# Antibody Fv substitutions against a Dinophyceae ADF-H domain-containing protein

The target is an ADF-H domain-containing protein from Dinophyceae, possibly a single domain of it.

Target sequence: MASGGGAADGGLFRRDGGVKVSSGLDVSDPGIAEAWAKVRTDSDAETWMLLEYEGKSKLKVRASGAGGAEELLASITDDQILFGGLRTKAGKFICLMCMGEDAGAMARGRAAAHKNAAVNALDGTIGEVCGKNKEEFSENLAKVEF

Starting Fv, numbered sequentially along each chain: VH: QVQLQESGPGLVKPSETLSLTCTVSGFSVSDYELHWVRQAPGKGLEWLGVIFIGGVTKYNTPFTSRLTISVDTSKNQFSLKLSSVTAADTAVYYCARFDRVSLDHWGQGTLVTVSS VL: EIVLTQSPDFQSVTPKEKVTITCRASQSVAKNLHWYQQKPDQSPKLLIKHATTLQSGIPSRFSGSGSGTDFTLTINSLEAEDAATYYCQQHNSLPFTFGQGTKLEIK

The predicted pose of the binder on its target:
Amino acid sequence: MASGGGAADGGLFRRDGGVKVSSGLDVSDPGIAEAWAKVRTDSDAETWMLLEYEGKSKLKVRASGAGGAEELLASITDDQILFGGLRTKAGKFICLMCMGEDAGAMARGRAAAHKNAAVNALDGTIGEVCGKNKEEFSENLAKVEF
Amino acid sequence: QVQLQESGPGLVKPSETLSLTCTVSGFSVSDYELHWVRQAPGKGLEWLGVIFIGGVTKYNTPFTSRLTISVDTSKNQFSLKLSSVTAADTAVYYCARFDRVSLDHWGQGTLVTVSS
Amino acid sequence: EIVLTQSPDFQSVTPKEKVTITCRASQSVAKNLHWYQQKPDQSPKLLIKHATTLQSGIPSRFSGSGSGTDFTLTINSLEAEDAATYYCQQHNSLPFTFGQGTKLEIK
């Protein structure tokens, strides 16, 4: 089930068929699963993708690519909270979370509450690259080859 | 039209619980983060707390042991309870909603006086 | 907690003059700062969001500038209806905090 009882705190619920998501985050856009399937595929050139908010509670694909960290970082600005994922050169999957400094406390609080749902939308991730701003995110991203 | 309106007793005795309700129209309480802010007479604005979409609450530090914010989606209302009040809690109390970046709509405010 | 200090606390001004109000944060709030206007017996009204963006319906004589720790609200040609108290508010961190307010009166 994407949704359980009303007061559930951080658990996951079924997305389709009518139960609520415990975090309130909507990750049902089929573009997310489609983009992630490409990134997970070793023979596909695309190695990273980013998700952005549509409103307060829905994610959609923002960008994806094959051009490594420089290309990925060019898609990020300081006023956004972004989730994402990448495939490392070793074939491992890492989730991404970048919090722009200008997003403000409310957006960051929503993103923190949404993190588990966003990570679970990206099947098979075994680690994470996070940053509390673009600079910290960039420093941490530089530690990963993809 | 987006509207918020505070309601509740205007006079509360010391040591009792202050209880206010914000009734909203033009939006659903389940779609917005909802805040309480107060203003003592002749003083500035003091943020009390928020309830996030999904029910997580955050309270300003002085109020963490006394303040409860809750939502009633069936009545399209949210509420504030502040326990163990003193004269220092005399203020105009405002409810407000948070859009993507700001408190864009506020109620008119209701004065609560704490007096014997 | 982030402390916001406004200057001045009070200013008596002549119509059509330019008014500048400052807000200084105890630590960087990036651009996560709003300005509100409050007239007597009314709730606060949002004027400027995100340091510089004029809220819809607010006259263009109002503008905001700054980032980090130093912010300014400007009223380019004061009108009588602008007599009010003005507050800055940071939304960079919870708890939200407000400046102490700047009261403008008409001479």
């Amino acid at each position: 089930m994407a949704s359980g009882g009303g007061a559930a705190d951080g658990g996951l619920f079924r997305r389709d068929g009518g139960v609520k998501v415990s975090s309130g985050l909507d990750v049902s856009d089929p573009g997310i699963a489609e983009a992630w399937a490409k990134v997970r595929t070793d023979s596909d050139a695309e190695t990273w993708m980013l998700l952005e908010y549509e409103g307060k509670s829905k994610l959609k694909v923002r960008a994806s690519g094959a051009g490594g960290a420089e290309e990925l970082l060019a898609s990020i600005t300081d006023d956004q909270i972004l989730f994402g994922g990448l495939r490392t050169k070793a074939g491992k999957f890492i989730c991404l979370m970048c919090m722009g400094e200008d997003a403000g406390a409310m957006a960051r609080g929503r993103a923190a509450a949404h993190k588990n749902a966003a990570v679970n939308a990206l099947d098979g991730t075994i680690g994470e690259v996070c940053g509390k701003n673009k600079e910290e995110f960039s420093e941490n991203l530089a530690k990963v080859e993809f | 039209q987006v509207q918020l309106q505070e309601s509740g007793p205007g006079l509360v005795k010391p040591s009792e619980t202050l209880s206010l309700t914000c009734t909203v129209s033009g939006f659903s309480v389940s779609d917005y983060e909802l805040h309480w802010v107060r203003q003592a007479p002749g003083k500035g604005l003091e943020w009390l707390g928020v309830i996030f979409i999904g029910g997580v609450t955050k309270y300003n530090t002085p109020f963490t042991s006394r303040l409860t914010i809750s939502v009633d989606t069936s009545k399209n209302q949210f509420s504030l309870k502040l326990s163990s009040v003193t004269a220092a809690d005399t203020a105009v109390y405002y409810c407000a909603r948070f859009d993507r970046v700001s408190l864009d709509h506020w109620g008119q405010g209701t004065l609560v006086t704490v007096s014997s | 907690e982030i402390v916001l200090t406004q200057s001045p606390d009070f200013q008596s001004v002549t119509p059509k003059e330019k008014v500048t109000i400052t807000c200084r944060a105890s630590q960087s709030v990036a651009k996560n700062l709003h300005w509100y206007q409050q007239k007597p017996d009314q709730s606060p009204k949002l004027l400027i969001k995100h340091a510089t963006t004029l809220q819809s319906g607010i006259p263009s004589r109002f503008s905001g500038s700054g980032s980090g720790t130093d912010f300014t609200l400007t009223i380019n040609s004061l009108e009588a209806e602008d007599a009010a108290t003005y507050y800055c508010q940071q939304h960079n961190s919870l708890p939200f905090t407000f400046g102490q307010g700047t009261k403008l009166e008409i001479k």

Every structure and outcome here is computed, not measured.

## Trial 1: light Leu94Ile

Problem: Light Leu94, in CDR-L3, rests against Ala105 on a target helix. What happens when its isomer isoleucine takes over?

Solution: Computed binding goes down sharply, and the start remains the working design. No reliable pose emerges, so contacts cannot explain the loss. Branching closer to the backbone may fit poorly here.

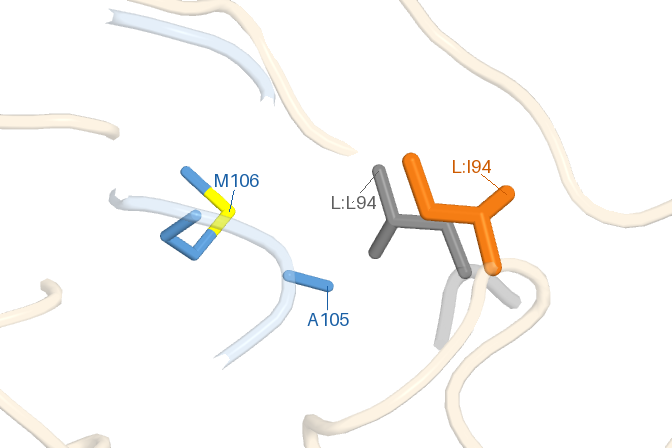
Light Leu94Ile beside target Ala105 and Met106, with the old side chain gray, the new one orange and target residues blue. These views use one predicted model apiece and draw its polar contacts as dashes; some don't hold up in repeat predictions, and the text doesn't count them.

## Trial 2: light Lys31Phe

Problem: Light Lys31, in CDR-L1, lies against target loop residue Asp102 and hydrogen-bonds to it through its own backbone. How does phenylalanine compare?

Solution: The variant is a far poorer predicted binder and is dropped. Its placement is uncertain, but a positive, flexible side chain plausibly suits the acidic loop better than a hydrophobic ring.

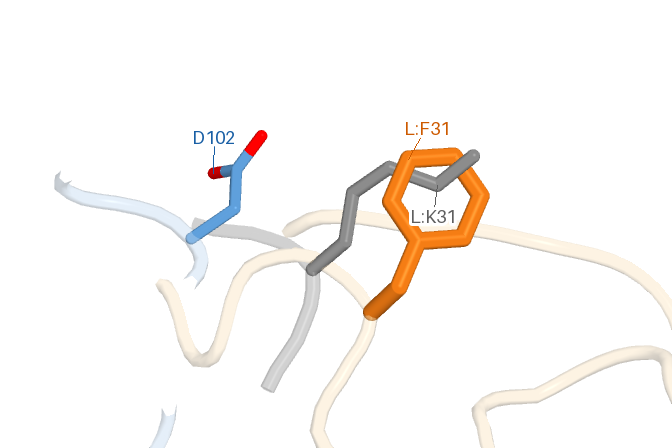
Light Lys31Phe with target Asp102.

## Trial 3: heavy Gly54Ser + heavy Arg100Asp

Problem: Heavy Gly54, in CDR-H2, has no lasting target contact, while heavy Arg100, in CDR-H3, grazes target Lys56 and Arg110. What do serine and a charge reversal bring?

Solution: They bring a large predicted gain, and both enter the working design. The pose shifts, with heavy Ser54 brushing target Ser23 and heavy Asp100 brushing target Arg110. Relief of repulsion between positive charges is a likely reason, although neither substitution is tested alone.

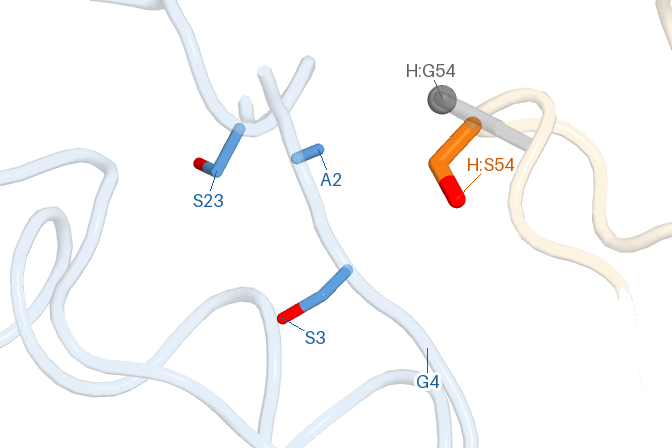
Heavy Gly54Ser with target Ala2, Ser3, Gly4 and Ser23.

## Trial 4: heavy Val56Trp + light Phe96Ile

Problem: Heavy Val56, in CDR-H2, makes no consistent contact, and light Phe96, in CDR-L3, presses on Met106 of the target helix. What follows from adding an aromatic side chain at one site and removing one at the other?

Solution: The pair is predicted to impair binding and is set aside. In an altered pose, heavy Trp56 meets target Ser3, Phe13, Arg14 and Arg15, but light Ile96 and heavy Val50 lose hold of target Met106. The new contacts apparently cannot make up for looser packing around the methionine.

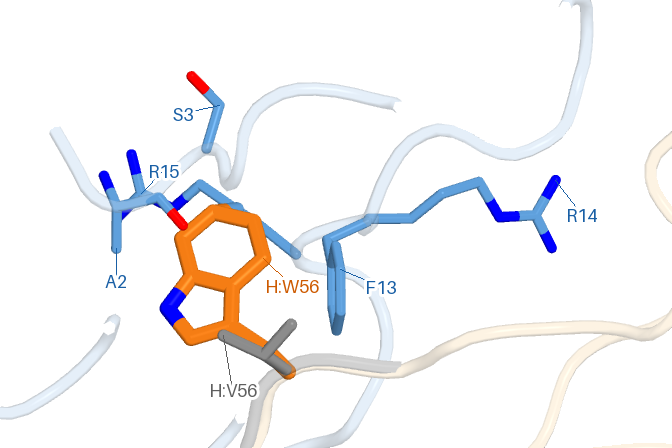
Heavy Val56Trp with target Ser3, Phe13, Arg14 and Arg15.

## Trial 5: heavy Lys58Asn

Problem: Heavy Lys58, in CDR-H2, has no stable partner on the target. Does a shorter, neutral asparagine matter?

Solution: Computed binding is about the same, so the working design keeps lysine. The Fv repositions, bringing heavy Asn58 and Phe52 against target Phe13, and heavy Thr57 forms a backbone hydrogen bond with target Arg14. Contacts with this N-terminal stretch seem to offer little net benefit.

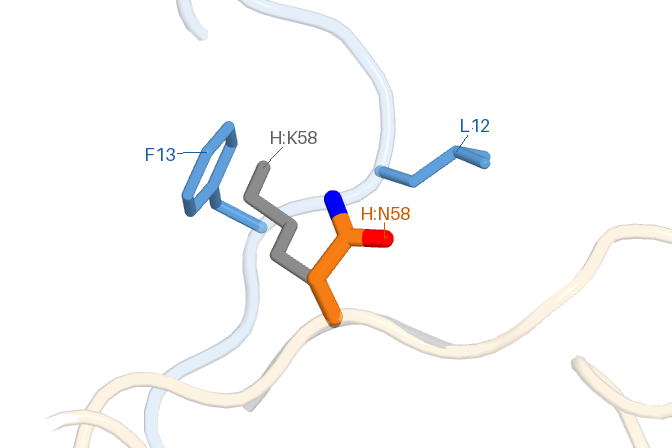
Heavy Lys58Asn with target Leu12 and Phe13.

## Trial 6: light His91Ser

Problem: Light His91, in CDR-L3, shares a backbone-to-backbone hydrogen bond with target Ala105. What does shrinking its side chain do?

Solution: The variant is a better predicted binder and becomes the working design. Light Ser91 keeps the bond, and light Asn92 adds another to target Ala105. Light Ala30 and Asn32 shift contacts from target Glu101 to Asp102, while light Lys31 loses its hydrogen bond. The smaller residue may let the loops settle more comfortably.

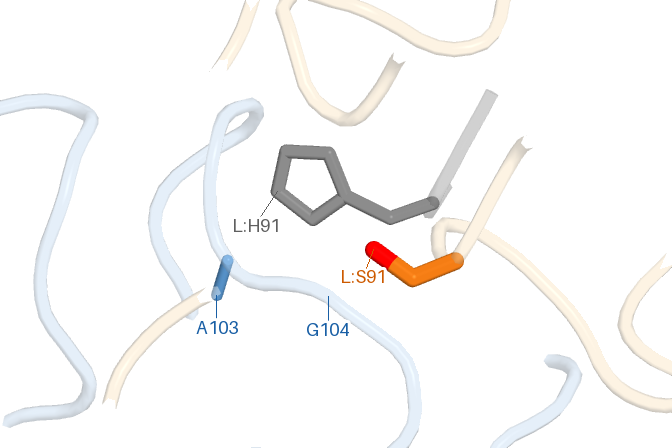
Light His91Ser with target Ala103 and Gly104.

## Trial 7: heavy Phe98Tyr + light Ser93Arg

Problem: Heavy Phe98, in CDR-H3, leans on target Met106, and its backbone hydrogen-bonds to target Lys56. Light Ser93, in CDR-L3, only skims target Ala105. How do an added hydroxyl and a positive charge fare?

Solution: Computed binding goes up, and both substitutions are carried forward. Heavy Tyr98 retains the old contacts, and light Arg93 skims target Ala105 and Arg108. Light Lys31 regains its hold on target Asp102, while light Asn32 and Asn92 give up their recently formed bonds. The benefit may be indirect and cannot be assigned to either substitution.

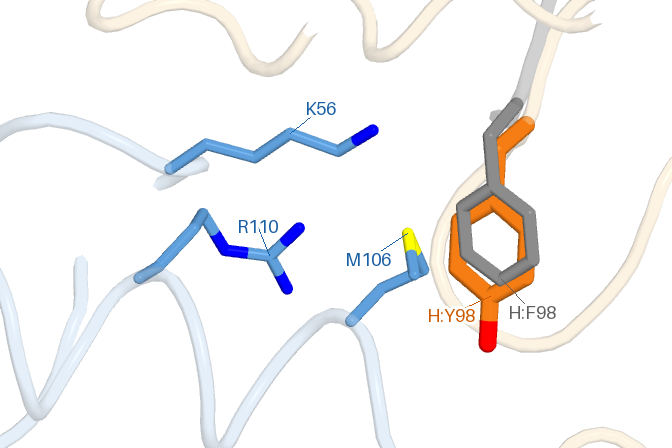
Heavy Phe98Tyr with target Lys56, Met106 and Arg110.

## Trial 8: heavy Asp99Ile + light Arg93Glu

Problem: The backbone of heavy Asp99, in CDR-H3, hydrogen-bonds to target Lys56, and light Arg93 sits just within reach of target Ala105 and Arg108. What if the first turns hydrophobic and the second acidic?

Solution: The variant ranks lower and is not kept. Heavy Ile99 merely grazes target Lys56, light Glu93 keeps the faint contacts, and light Leu94 loses its packing against target Met106. Removing a negative charge near target Lys56, or adding one to the light chain near the target's acidic loop, could contribute.

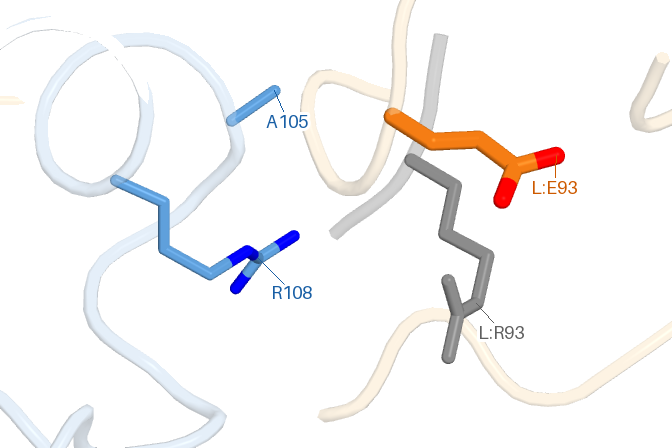
Light Arg93Glu with target Ala105 and Arg108.

## Trial 9: heavy Ser54Asp + light Asn32Leu

Problem: Heavy Ser54 now has no persistent contact. Light Asn32, in CDR-L1, hydrogen-bonds to the backbone of target Glu101 and lies against target Asp102. What is the effect of aspartate and leucine, respectively?

Solution: The result is a predicted loss, so the working design stands. The pose moves, leaving heavy Asp54 loosely near target Val21, Ser22 and Ala113, and light Leu32 loosely near target Asp102 through Gly104. CDR-L3 gains hydrogen bonds, but light Ala30 and Lys31 lose contacts with the acidic loop. Leucine's side chain cannot hydrogen-bond, which may unseat CDR-L1.

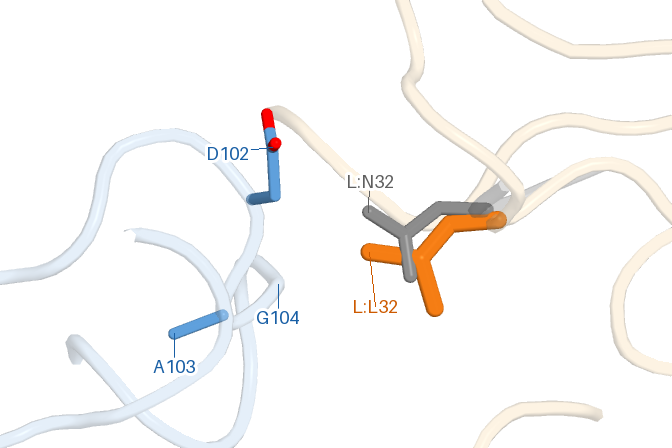
Light Asn32Leu with target Asp102, Ala103 and Gly104.

## Trial 10: heavy Ile53Glu + light Leu94Gln

Problem: Heavy Ile53, in CDR-H2, rests on target Lys56, and light Leu94 covers target Ala105 and Met106. How do polar side chains perform in these places?

Solution: Computed binding goes down steeply, and neither is retained. Heavy Glu53 hardly reaches target Arg110, light Gln94 has only marginal contact with target Ala105 and Met106, and light Asn32 lets go of the acidic loop. Hydrophobic packing probably matters at one or both positions.

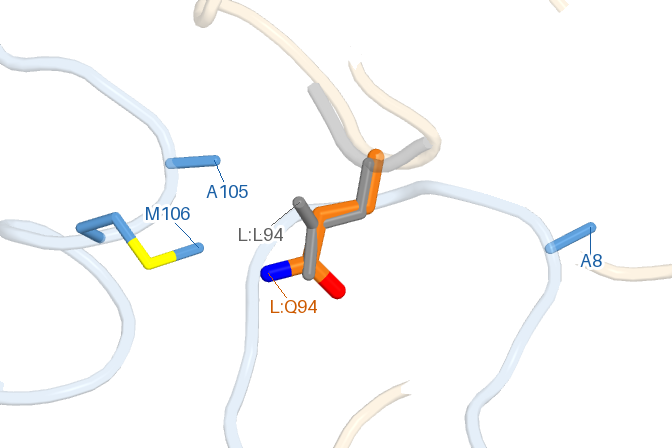
Light Leu94Gln with target Ala8, Ala105 and Met106.

## Trial 11: heavy Phe52Ile + light Ala30Val

Problem: Heavy Phe52, in CDR-H2, lies over target Met106 and Gly109. Light Ala30, in CDR-L1, touches target Glu101 and Asp102. What comes of two branched aliphatic replacements?

Solution: This variant ranks far lower and is discarded. Heavy Ile52 only brushes target Met106 and Ala113. Light Val30 still meets target Asp102, but light Lys31 and Asn32 lose their packing there. A flat ring may cover the helix at a glycine better than isoleucine can, and valine may crowd CDR-L1.

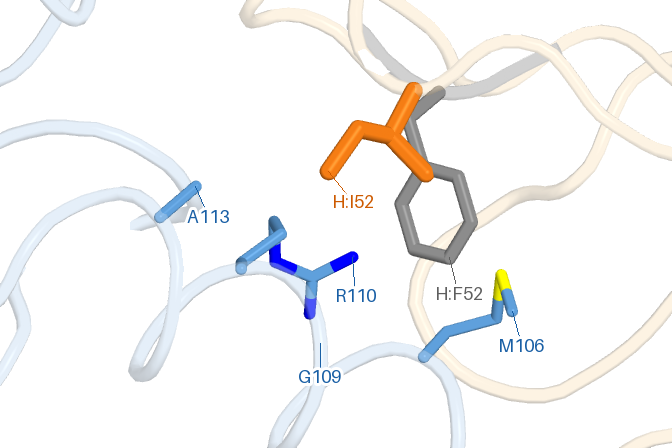
Heavy Phe52Ile with target Met106, Gly109, Arg110 and Ala113.

## Trial 12: heavy Glu33Ala + heavy Phe52Tyr

Problem: Heavy Glu33, in CDR-H1, forms salt bridges with target Lys56 and Arg110 and touches target Met106. Heavy Phe52 covers target Met106 and Gly109. What happens when the acid is trimmed and the ring gains a hydroxyl?

Solution: The pair is predicted to impair binding severely, leaving the working design unchanged. There is no dependable pose to inspect. Losing the salt bridges is a plausible cause, though the tyrosine may contribute.

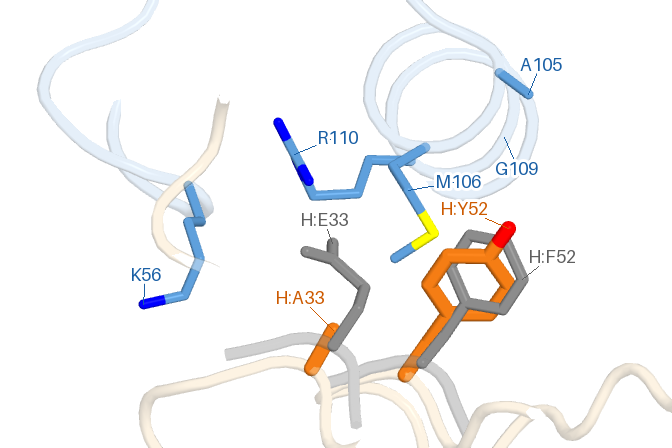
Heavy Glu33Ala + heavy Phe52Tyr with target Lys56, Met106, Gly109 and Arg110.

## Trial 13: heavy Asp99Asn + light Arg93Lys

Problem: Heavy Asp99 bonds through its backbone to target Lys56, and light Arg93 grazes target Ala105 and Arg108. How do two close chemical relatives compare?

Solution: Predicted binding is essentially level, and the working design stays. Heavy Asn99 only skims target Lys56, light Lys93 skims target Ala105, and light Asn92 gains a hydrogen bond to target Arg108. The lost heavy-chain bond thus seems dispensable or compensated.

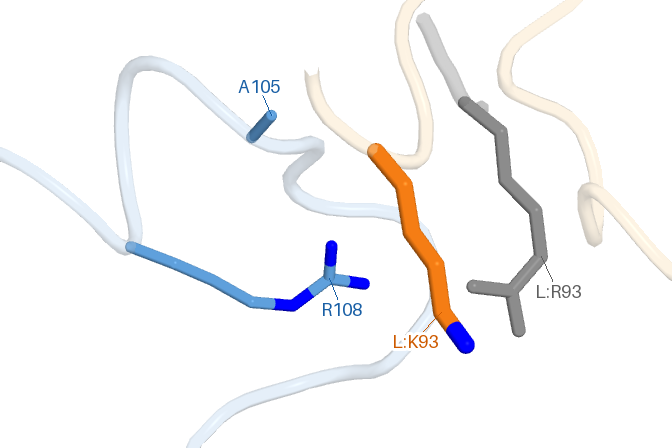
Light Arg93Lys with target Ala105 and Arg108.

## Trial 14: heavy Glu33Ala + light Asn32Phe

Problem: Heavy Glu33 pairs with target Lys56 and Arg110, while light Asn32 engages target Glu101 and Asp102. What results from making both nonpolar?

Solution: The predicted loss is large, and the variant is rejected. No trustworthy pose is found. Both variants carrying heavy Glu33Ala fare badly, which points to the salt bridges, but a bulky light Phe32 could also disturb binding at the acidic loop.

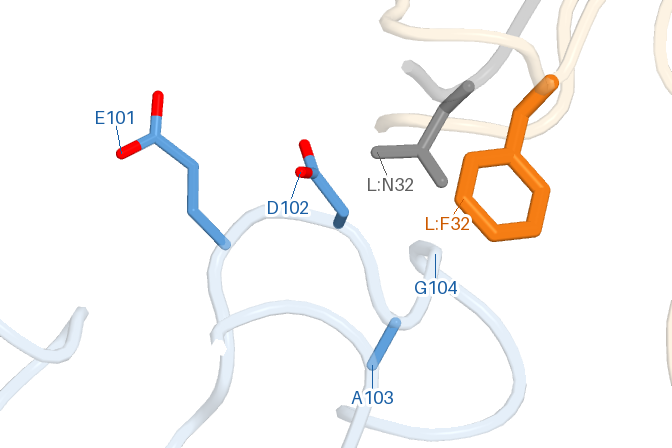
Light Asn32Phe with target Glu101, Asp102, Ala103 and Gly104.

## The final design

The best design is that of trial 7, a far better predicted binder than the start, with a confidently modelled interface. It carries heavy Gly54Ser + Phe98Tyr + Arg100Asp and light His91Ser + Ser93Arg.

Final Fv: VH: QVQLQESGPGLVKPSETLSLTCTVSGFSVSDYELHWVRQAPGKGLEWLGVIFISGVTKYNTPFTSRLTISVDTSKNQFSLKLSSVTAADTAVYYCARYDDVSLDHWGQGTLVTVSS VL: EIVLTQSPDFQSVTPKEKVTITCRASQSVAKNLHWYQQKPDQSPKLLIKHATTLQSGIPSRFSGSGSGTDFTLTINSLEAEDAATYYCQQSNRLPFTFGQGTKLEIK

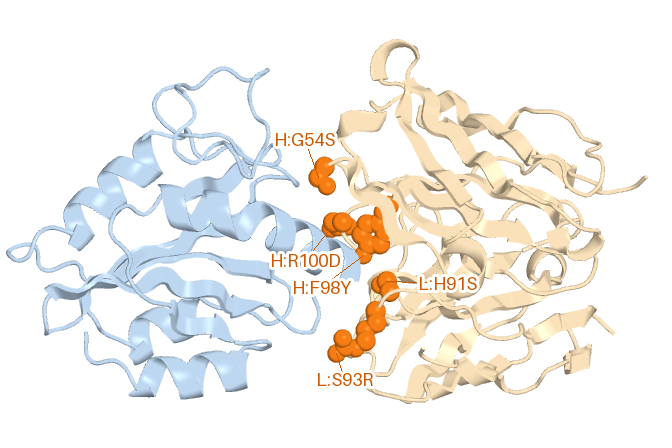
The final complex, with the target pale blue, the binder pale orange and side chains that differ from the start as orange spheres.

## What the predictions favor

The modelled interface centers on target Met106, surrounded by heavy His35, Val50, Phe52 and Tyr98 and light Leu94 and Phe96. The predictions favor aromatic rings at heavy 52, heavy 98 and light 96, and specifically leucine at light 94.

Target Lys56 and Arg110 appear to want an acid at heavy 33, a hydrophobic residue at heavy 53 and aspartate rather than arginine at heavy 100. The target loop at Glu101 and Asp102 is best served by small light Ala30, positive light Lys31 and hydrogen-bonding light Asn32, with light His50 adding a further bond. Serine is favored over histidine at light 91, where the backbone makes the contact.

The predictions argue against removing the salt bridges, placing bulky hydrophobic residues against the acidic loop, or trading packing on target Met106 for contacts near the target's N-terminus. Among these preferences, those at light 31, 91 and 94 rest on single substitutions, while the others are inferred from pairs.